# Mutations in a minibinder against a TraR/DksA family regulator

The target was a TraR/DksA family transcriptional regulator from Sulfurimonas sp., or possibly one domain of it.

Target sequence: MQDENLQYFKEKLENLKSEVEGGIASLKERTKPVSPDVSLGRLTRQEAMQEQNMSLENLRQAEIRLKKINSALNRIHNKTFGECIDCGDDIAKERLEIMPENGLCIECASVKR

Starting binder sequence: QFDYERYFEAFRAIYRDRKPEASEAEIAAVFDRAWREYSRLPITASQLFEHLEDEMMRVLAAQ

Co-folded model of the target and the binder:
């Protein structure tokens, strides 16, 4: 991949990283333990625990995404960005434009899904 | 609301790379089926595009 394209995707990934890191910080505030025996104002205890569980799942997904972003930045540094990590084929640039942190080509990704 | 044109342009490029003879109408029909189903759901941009890709791969595999 040409150096101008690598710089473009590096900046895109750095912007995404900042967004995801901010979202993780916000999610960590909202996933603090909920007392099982007290009404939480506008929510019932059961509804509050379900919101906490959804926030914990969102946090887990955000942390997975952050790991993928950091791995993609490492591939930029190592000059291997844009190559499928499973088969070695080029990843379509249009796929990288939508999902720059993704390390798989469409074929390998479809098999795993 | 997701930007239809942005996702269609990416989809079309990938589709045509795999099937250079594909008409615009064929590509739009495949795209629009998945778009109508998934673009209104509370999902991320990546999840949406993965659904679009899954429809593409399903159609191309049937040929």
């Amino acid at each position: 991949m040409q150096d101008e394209n690598l710089q473009y995707f590096k900046e895109k990934l750095e912007n995404l990283k900042s967004e995801v890191e901010g979202g993780i910080a916000s999610l960590k505030e909202r996933t603090k333990p909920v007392s099982p025996d007290v009404s939480l104002g506008r929510l019932t205890r059961q509804e509050a625990m379900q919101e906490q569980n959804m926030s914990l799942e969102n946090l887990r997904q955000a942390e997975i995404r952050l790991k993928k972003i950091n791995s993609a930045l490492n591939r930029i540094h190592n000059k291997t960005f844009g190559e499928c990590i499973d088969c070695g084929d080029d990843i379509a640039k249009e796929r990288l434009e939508i999902m720059p942190e993704n390390g798989l080509c469409i074929e390998c990704a479809s098999v795993k899904r | 609301q997701f930007d239809y044109e942005r996702y269609f342009e990416a989809f079309r490029a990938i589709y045509r790379d795999r099937k250079p003879e594909a008409s615009e109408a064929e590509i739009a029909a495949v795209f629009d089926r998945a778009w109508r189903e998934y673009s209104r759901l509370p999902i991320t941009a990546s999840q949406l595009f993965e659904h679009l890709e899954d429809e593409m791969m399903r159609v191309l595999a049937a040929q």

All structures and effects on binding described here came from calculation, not from experiment.

1. Glu50→Ala, in helix 3 of the binder, was predicted to bind far worse than the starting design, which served as the first template. The glutamate had formed a salt bridge with the target's Arg113 and had rested against both that residue and Met99. Alanine still touched Arg113 and made a backbone hydrogen bond to it, but the salt bridge and the Met99 contact were gone. A methyl group offers neither charge nor reach, which probably accounted for the loss. The mutation was dropped.

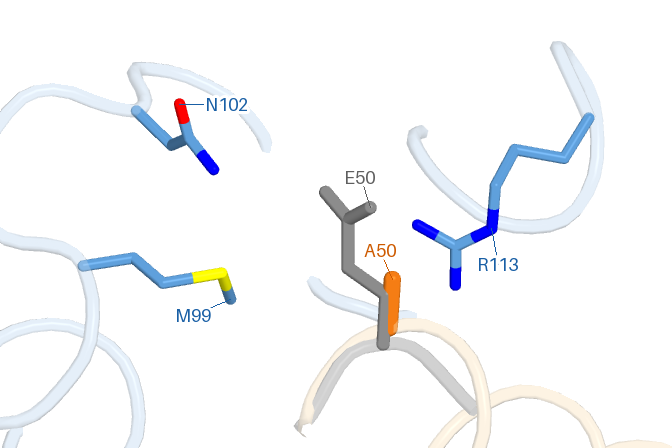
Binder mutation Glu50→Ala, with the old side chain in gray, the new one in orange, and target residues Met99, Asn102 and Arg113 in blue. Throughout, dashed lines are the polar contacts of just the one model drawn; the discussion ignores those that don't recur across predictions.

2. Glu53→Leu, one turn further along helix 3, was disfavored by the calculation. In the template, Glu53 paired with the charges of the target's Arg95 and Arg113 and lay against its Ile106. Leucine kept the Ile106 contact and leaned on Arg95, while the binder's Glu50 picked up a salt bridge to that arginine. The nonpolar packing and the rearranged pairing apparently did not repay the loss of the glutamate's own salt bridges, and the template was unchanged.

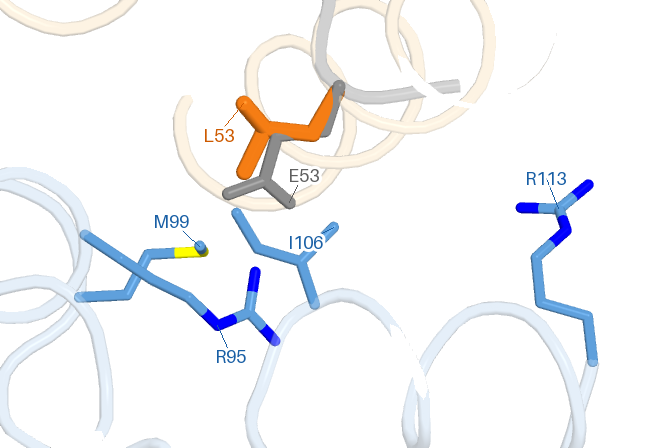
Binder mutation Glu53→Leu with target residues Arg95, Met99, Ile106 and Arg113.

3. With Glu53→Met, the modelled interaction got stronger. Like leucine, methionine gave up the salt bridges at this position and kept the contact with the target's Ile106. The binder's Glu50 again paired with target Arg95, and this time the binder's Phe49 also settled against that arginine. Since the new Glu50 pairing had appeared with leucine too, it could not explain the gain alone. The flexible, unbranched methionine may have fitted beside Ile106 in a way that let its neighbors pack more comfortably. This design became the template.

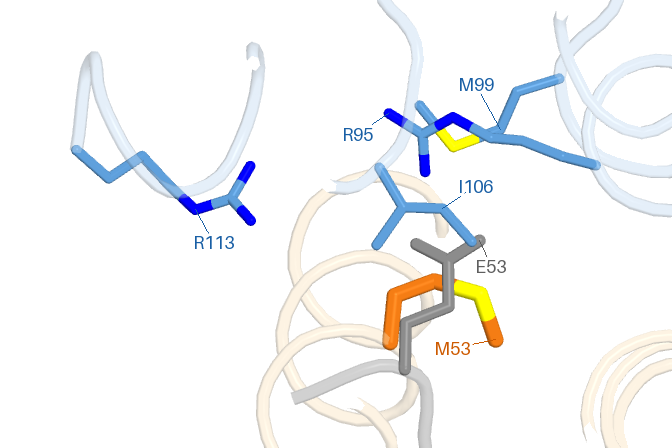
Binder mutation Glu53→Met with target residues Arg95, Met99, Ile106 and Arg113.

4. Phe2→His and Tyr7→Phe, made together in helix 1, were predicted to boost binding. Position 2 had no lasting contact with the target in either form. Position 7 lay against the target's Ile98 before and after, and a ring without a hydroxyl is a reasonable partner for that nonpolar side chain. Nearby, the binder's Arg6 was no longer close to the like charge of target Lys12, and it also lost a hydrogen bond to the backbone of target Glu97. Reduced repulsion may have contributed, but neither mutation was tested alone, so neither could be given the credit. Both were carried into the template.

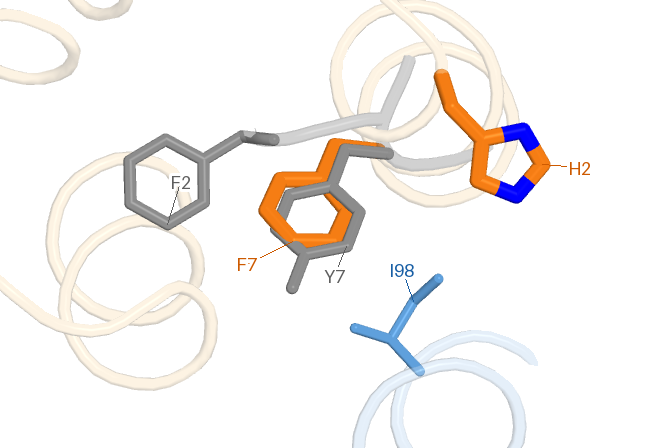
Binder mutations Tyr7→Phe and Phe2→His with target residue Ile98.

5. Arg18→Lys in helix 1, combined with Ala45→Pro in helix 3, left predicted binding about the same. Lysine preserved the salt bridge that arginine had made with the target's Glu107, suggesting that either positive side chain could serve there. Position 45 made no consistent contact as alanine or as proline. It sat at the beginning of its helix, where proline is usually easier to accommodate than in the middle. Neither mutation was kept.

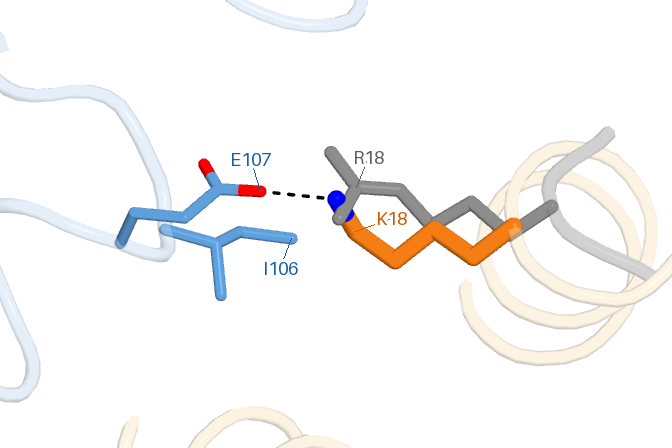
Binder mutation Arg18→Lys with target residues Ile106 and Glu107.

6. The calculation strongly disfavored Phe49→Leu, in helix 3. The template's phenylalanine spanned the target's Arg95, Ile98 and Met99. Leucine still reached Ile98 and Met99 but no longer met Arg95. Nonpolar character alone therefore seemed insufficient here. A broad, flat ring can cover hydrophobic side chains while also lying along an arginine, and the smaller leucine probably left part of that surface uncovered. The template retained Phe49.

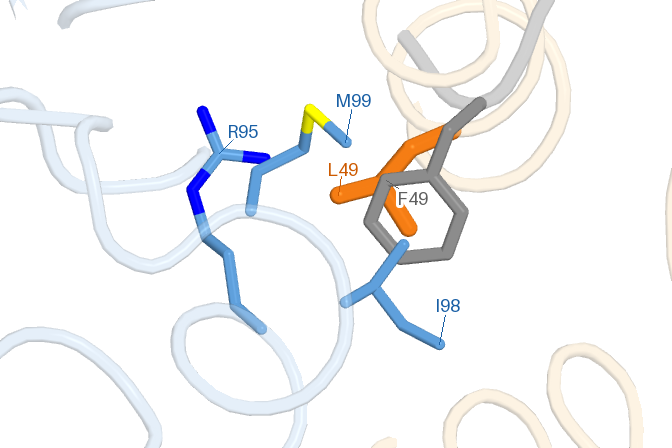
Binder mutation Phe49→Leu with target residues Arg95, Ile98 and Met99.

7. Glu50→Ala, now made on the template carrying His2, Phe7 and Met53, was predicted to diminish binding sharply. In this background Glu50 formed salt bridges with the target's Arg95 and Arg113, besides packing against Met99 and Arg113. The alanine variant could not be placed reliably on the target, so its contacts were unknown. With Glu53 already replaced, removing Glu50 probably left Arg95 without an acidic partner on the binder. The mutation was again discarded.

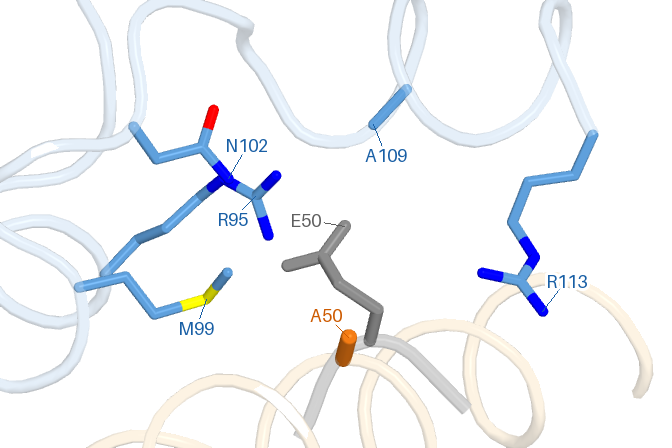
Binder mutation Glu50→Ala with target residues Arg95, Met99, Asn102, Ala109 and Arg113.

8. Gln47→Arg, in helix 3, was predicted to be harmful. The glutamine had only grazed the target's Gln61, and arginine found no stable partner, so the contacts did little to explain the result. One possibility was that an added positive charge was unwelcome on a helix facing the target's Arg95 and Arg113. Gln47 stayed in the template.

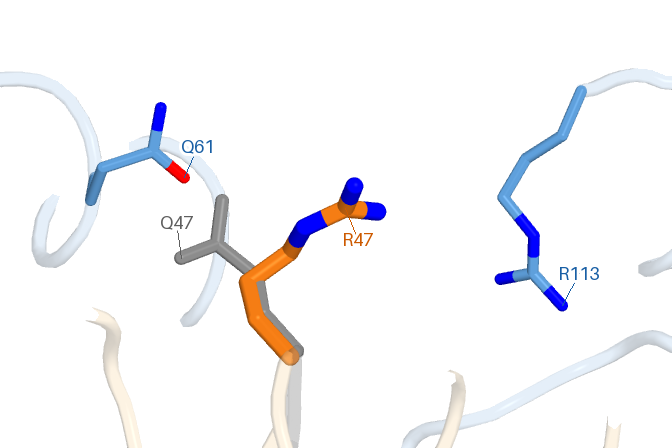
Binder mutation Gln47→Arg with target residues Gln61 and Arg113.

9. Ala10→Ile in helix 1 and Ser46→Thr in helix 3 together made the modelled interaction much weaker. In the template, Ala10 sat against the target's Glu94 and Ile98, and Ser46 against its Met99. No dependable bound arrangement emerged for the variant. Both mutations added bulk and a branch next to the backbone, which can crowd a close interface and tends to suit helices poorly. This design alone could not show which was responsible, and both were set aside.

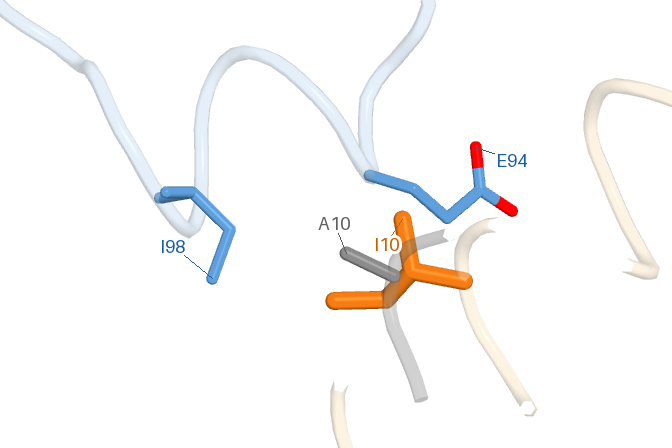
Binder mutation Ala10→Ile with target residues Glu94 and Ile98.

10. The design carrying Glu50→Asp was predicted to bind worse than the template. Aspartate kept the salt bridges to the target's Arg95 and Arg113, stayed against Arg113 and added a backbone hydrogen bond to it. However, it no longer touched target Met99, and the binder's Ile14 lost a contact with target Ile106. Aspartate is one methylene shorter than glutamate, so it appeared to supply the charge without the full packing. The penalty was smaller than with alanine, consistent with both charge and length mattering. Glutamate was retained.

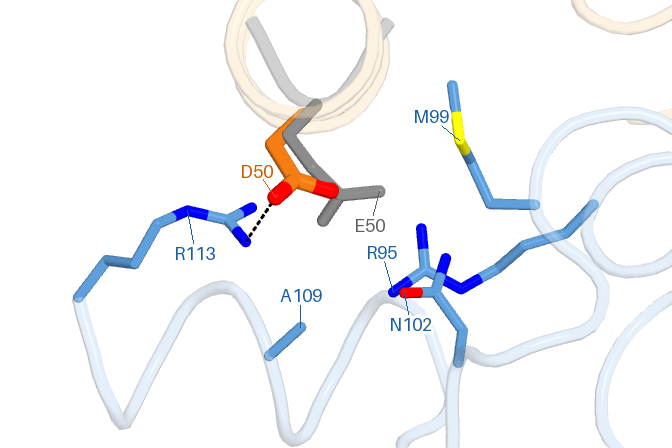
Binder mutation Glu50→Asp with target residues Arg95, Met99, Asn102, Ala109 and Arg113.

11. Gln47→Phe with Glu50→Leu, both in helix 3, was heavily disfavored by the calculation. The template's Gln47 had only a glancing contact with target Gln61, whereas its Glu50 engaged target Arg95, Met99 and Arg113. The variant's position on the target was too uncertain for new contacts to be read. Leucine cannot pair with an arginine's charge, and the earlier results at position 50 made that the likelier cause, although Phe47 could also have contributed. Neither mutation went forward.

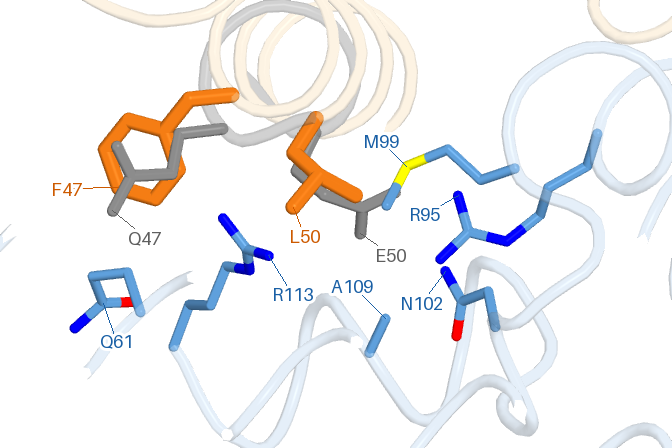
Binder mutations Glu50→Leu and Gln47→Phe with target residues Gln61, Arg95, Met99, Asn102, Ala109 and Arg113.

12. Ala10→Ile on its own was predicted to be very harmful. Alanine had nestled against the target's Glu94 and Ile98, and with isoleucine the calculation gave no trustworthy complex. Helix 1 probably approached the target so closely here that a methyl group fitted and a larger, branched side chain did not. This mutation was thus enough to produce a loss like that in design 9, leaving the effect of Ser46→Thr unresolved. The template kept Ala10.

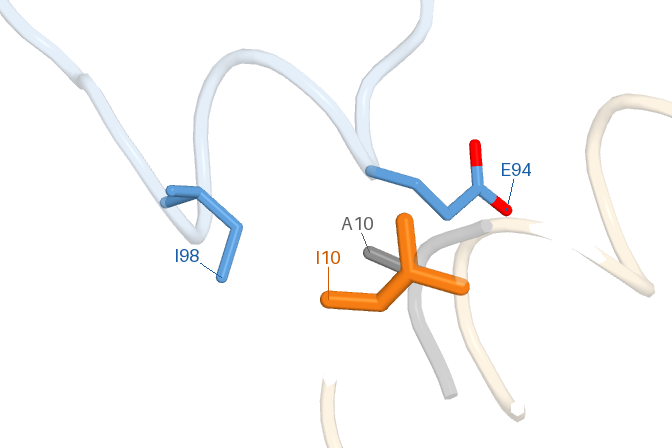
Binder mutation Ala10→Ile beside target residues Glu94 and Ile98.

13. After Arg18→Tyr in helix 1, the modelled interaction was far weaker. Arginine had formed a salt bridge with the target's Glu107, and the tyrosine variant had no well-defined placement. Lysine had kept that bridge in design 5 with no evident cost, so the simplest reading was that this position needed a positive charge on a long, flexible side chain. The bulk of the ring may also have mattered. The mutation was not adopted.

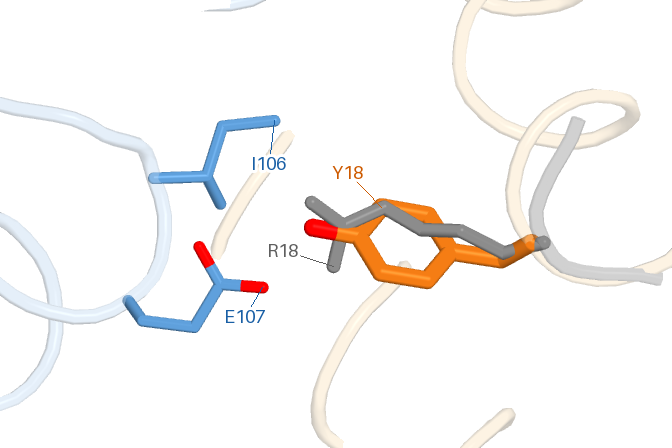
Binder mutation Arg18→Tyr, with the variant laid onto the template's pose, beside target residues Ile106 and Glu107.

14. Phe49→Val was predicted to diminish binding greatly. It removed the ring that had covered the target's Arg95, Ile98 and Met99, and how the variant would sit on the target remained unclear. Valine is shorter than leucine and less well suited to a helix. Together with design 6, the result suggested that this site called for a large, probably aromatic side chain. The template was left as it was.

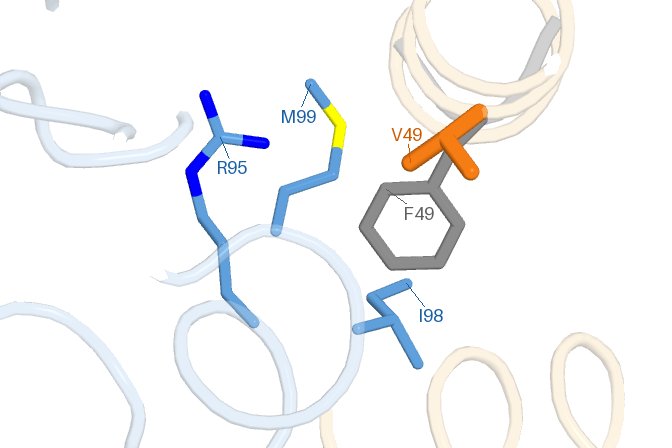
Binder mutation Phe49→Val with target residues Arg95, Ile98 and Met99.

15. Ser46→Leu, near the start of helix 3, was predicted to be harmless but brought no clear benefit. Serine had touched the target's Met99, and leucine kept that contact while extending to target Arg65. There was evidently room for a longer side chain, but bringing a purely nonpolar group up to a charged residue may have offered little in return. Serine remained in the template.

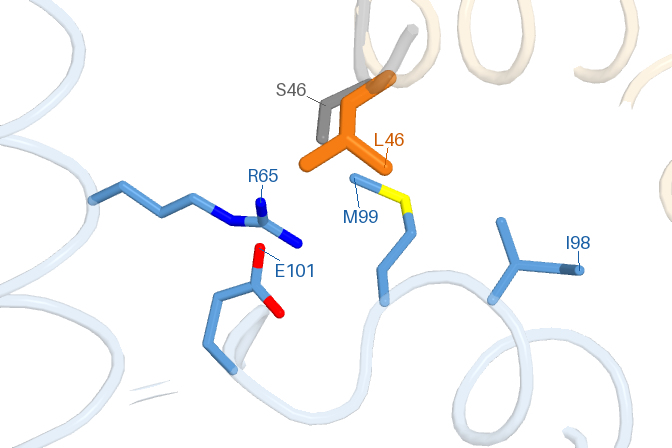
Binder mutation Ser46→Leu with target residues Arg65, Ile98, Met99 and Glu101.

16. Phe7→Pro in helix 1, together with Glu50→Gln in helix 3, was predicted to bind much worse. The template's Phe7 had rested on target Ile98, and its Glu50 had paired with target Arg95 and Arg113. The variant yielded no reliable model of the complex. Proline removes the aromatic ring and tends to disrupt a helix, while glutamine keeps the shape of glutamate without its charge. Either could have caused the loss, and both were dropped.

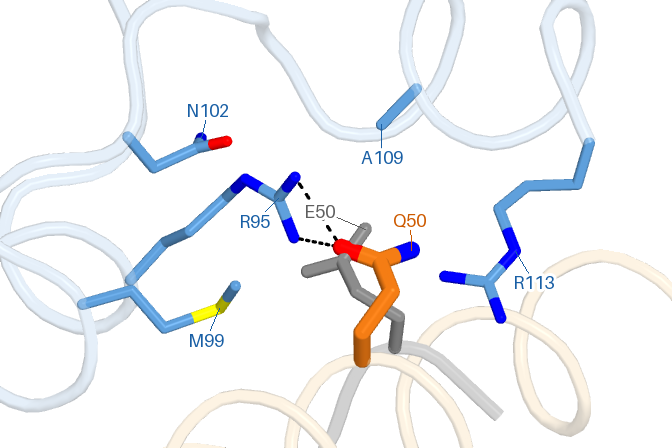
Binder mutation Glu50→Gln with target residues Arg95, Met99, Asn102, Ala109 and Arg113.

17. Ser46→Gln was favored by the calculation. Glutamine kept serine's contact with the target's Met99 and also reached its Arg65. Leucine had touched the same residues without a gain, so the added contact alone did not explain the difference. A plausible inference was that glutamine's methylene groups could lie against Met99 while its polar amide suited the surroundings of the arginine better than leucine's methyl groups did. The mutation was kept.

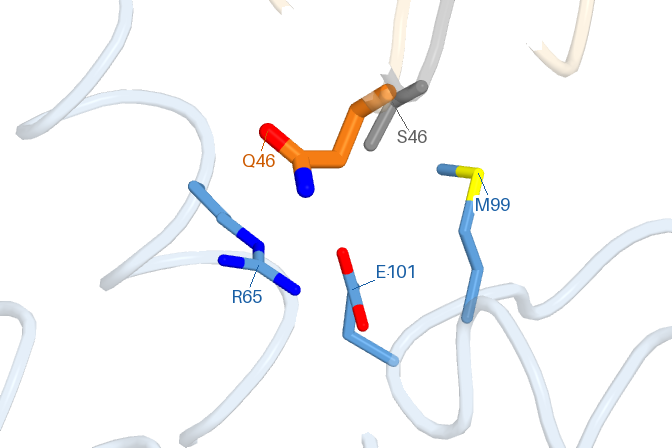
Binder mutation Ser46→Gln with target residues Arg65, Met99 and Glu101.

Design 17 was the best overall. It carried Phe2→His, Tyr7→Phe, Ser46→Gln and Glu53→Met, and it was predicted to bind far better than the starting design, with a confidently modelled interface.

Final binder sequence: QHDYERFFEAFRAIYRDRKPEASEAEIAAVFDRAWREYSRLPITAQQLFEHLMDEMMRVLAAQ

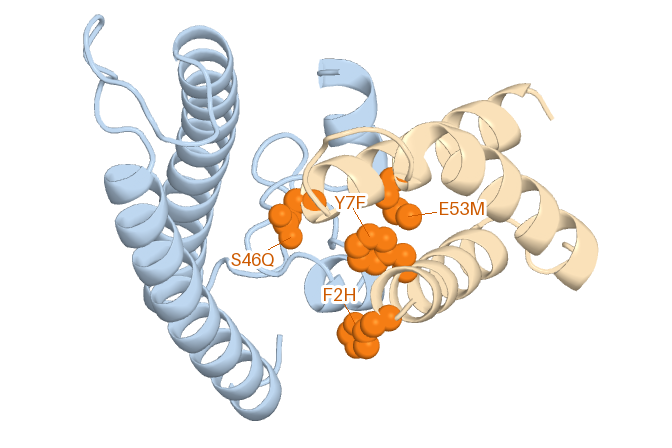
The whole final complex, with the target in pale blue, the binder in pale orange, and the side chains that differ from the start as orange spheres.

Against this target, the predictions favored a binder that covered the nonpolar side chains of target Ile98, Met99 and Ile106 while matching the charges around them. On binder helix 3, that meant a large aromatic residue at position 49, lying across target Arg95, Ile98 and Met99, and a glutamate at position 50, long enough to touch Met99 while pairing with Arg95 and Arg113. Methionine was preferred to glutamate or leucine at position 53, against target Ile106, and glutamine to serine or leucine at position 46, against target Arg65 and Met99. On binder helix 1, the predictions favored a small residue at position 10 and a positive one at position 18, opposite target Glu107. The binder's Phe7 lay against target Ile98, although its predicted benefit was seen only together with His2.

Other binder residues contributed to the final modelled interface but were never varied, so their preferences remained unknown. Arg6, Ala13 and Ile14 lined the target's stretch from Ala92 to Ile98, and Asp54 formed a salt bridge with target Arg113. Met57 covered target Ile106, Glu107 and Ser110, and Thr44 touched target Gln61, to which the binder's Gln47 was also hydrogen bonded.

The predictions argued against shortening or neutralizing the binder's Glu50, replacing Phe49 with a smaller aliphatic residue, putting a bulky branched side chain at position 10, exchanging the charge at position 18 for an aromatic ring, and placing arginine at position 47. They favored keeping those residues intact and using flexible, unbranched side chains at positions 46 and 53, on either side of Phe49 and Glu50.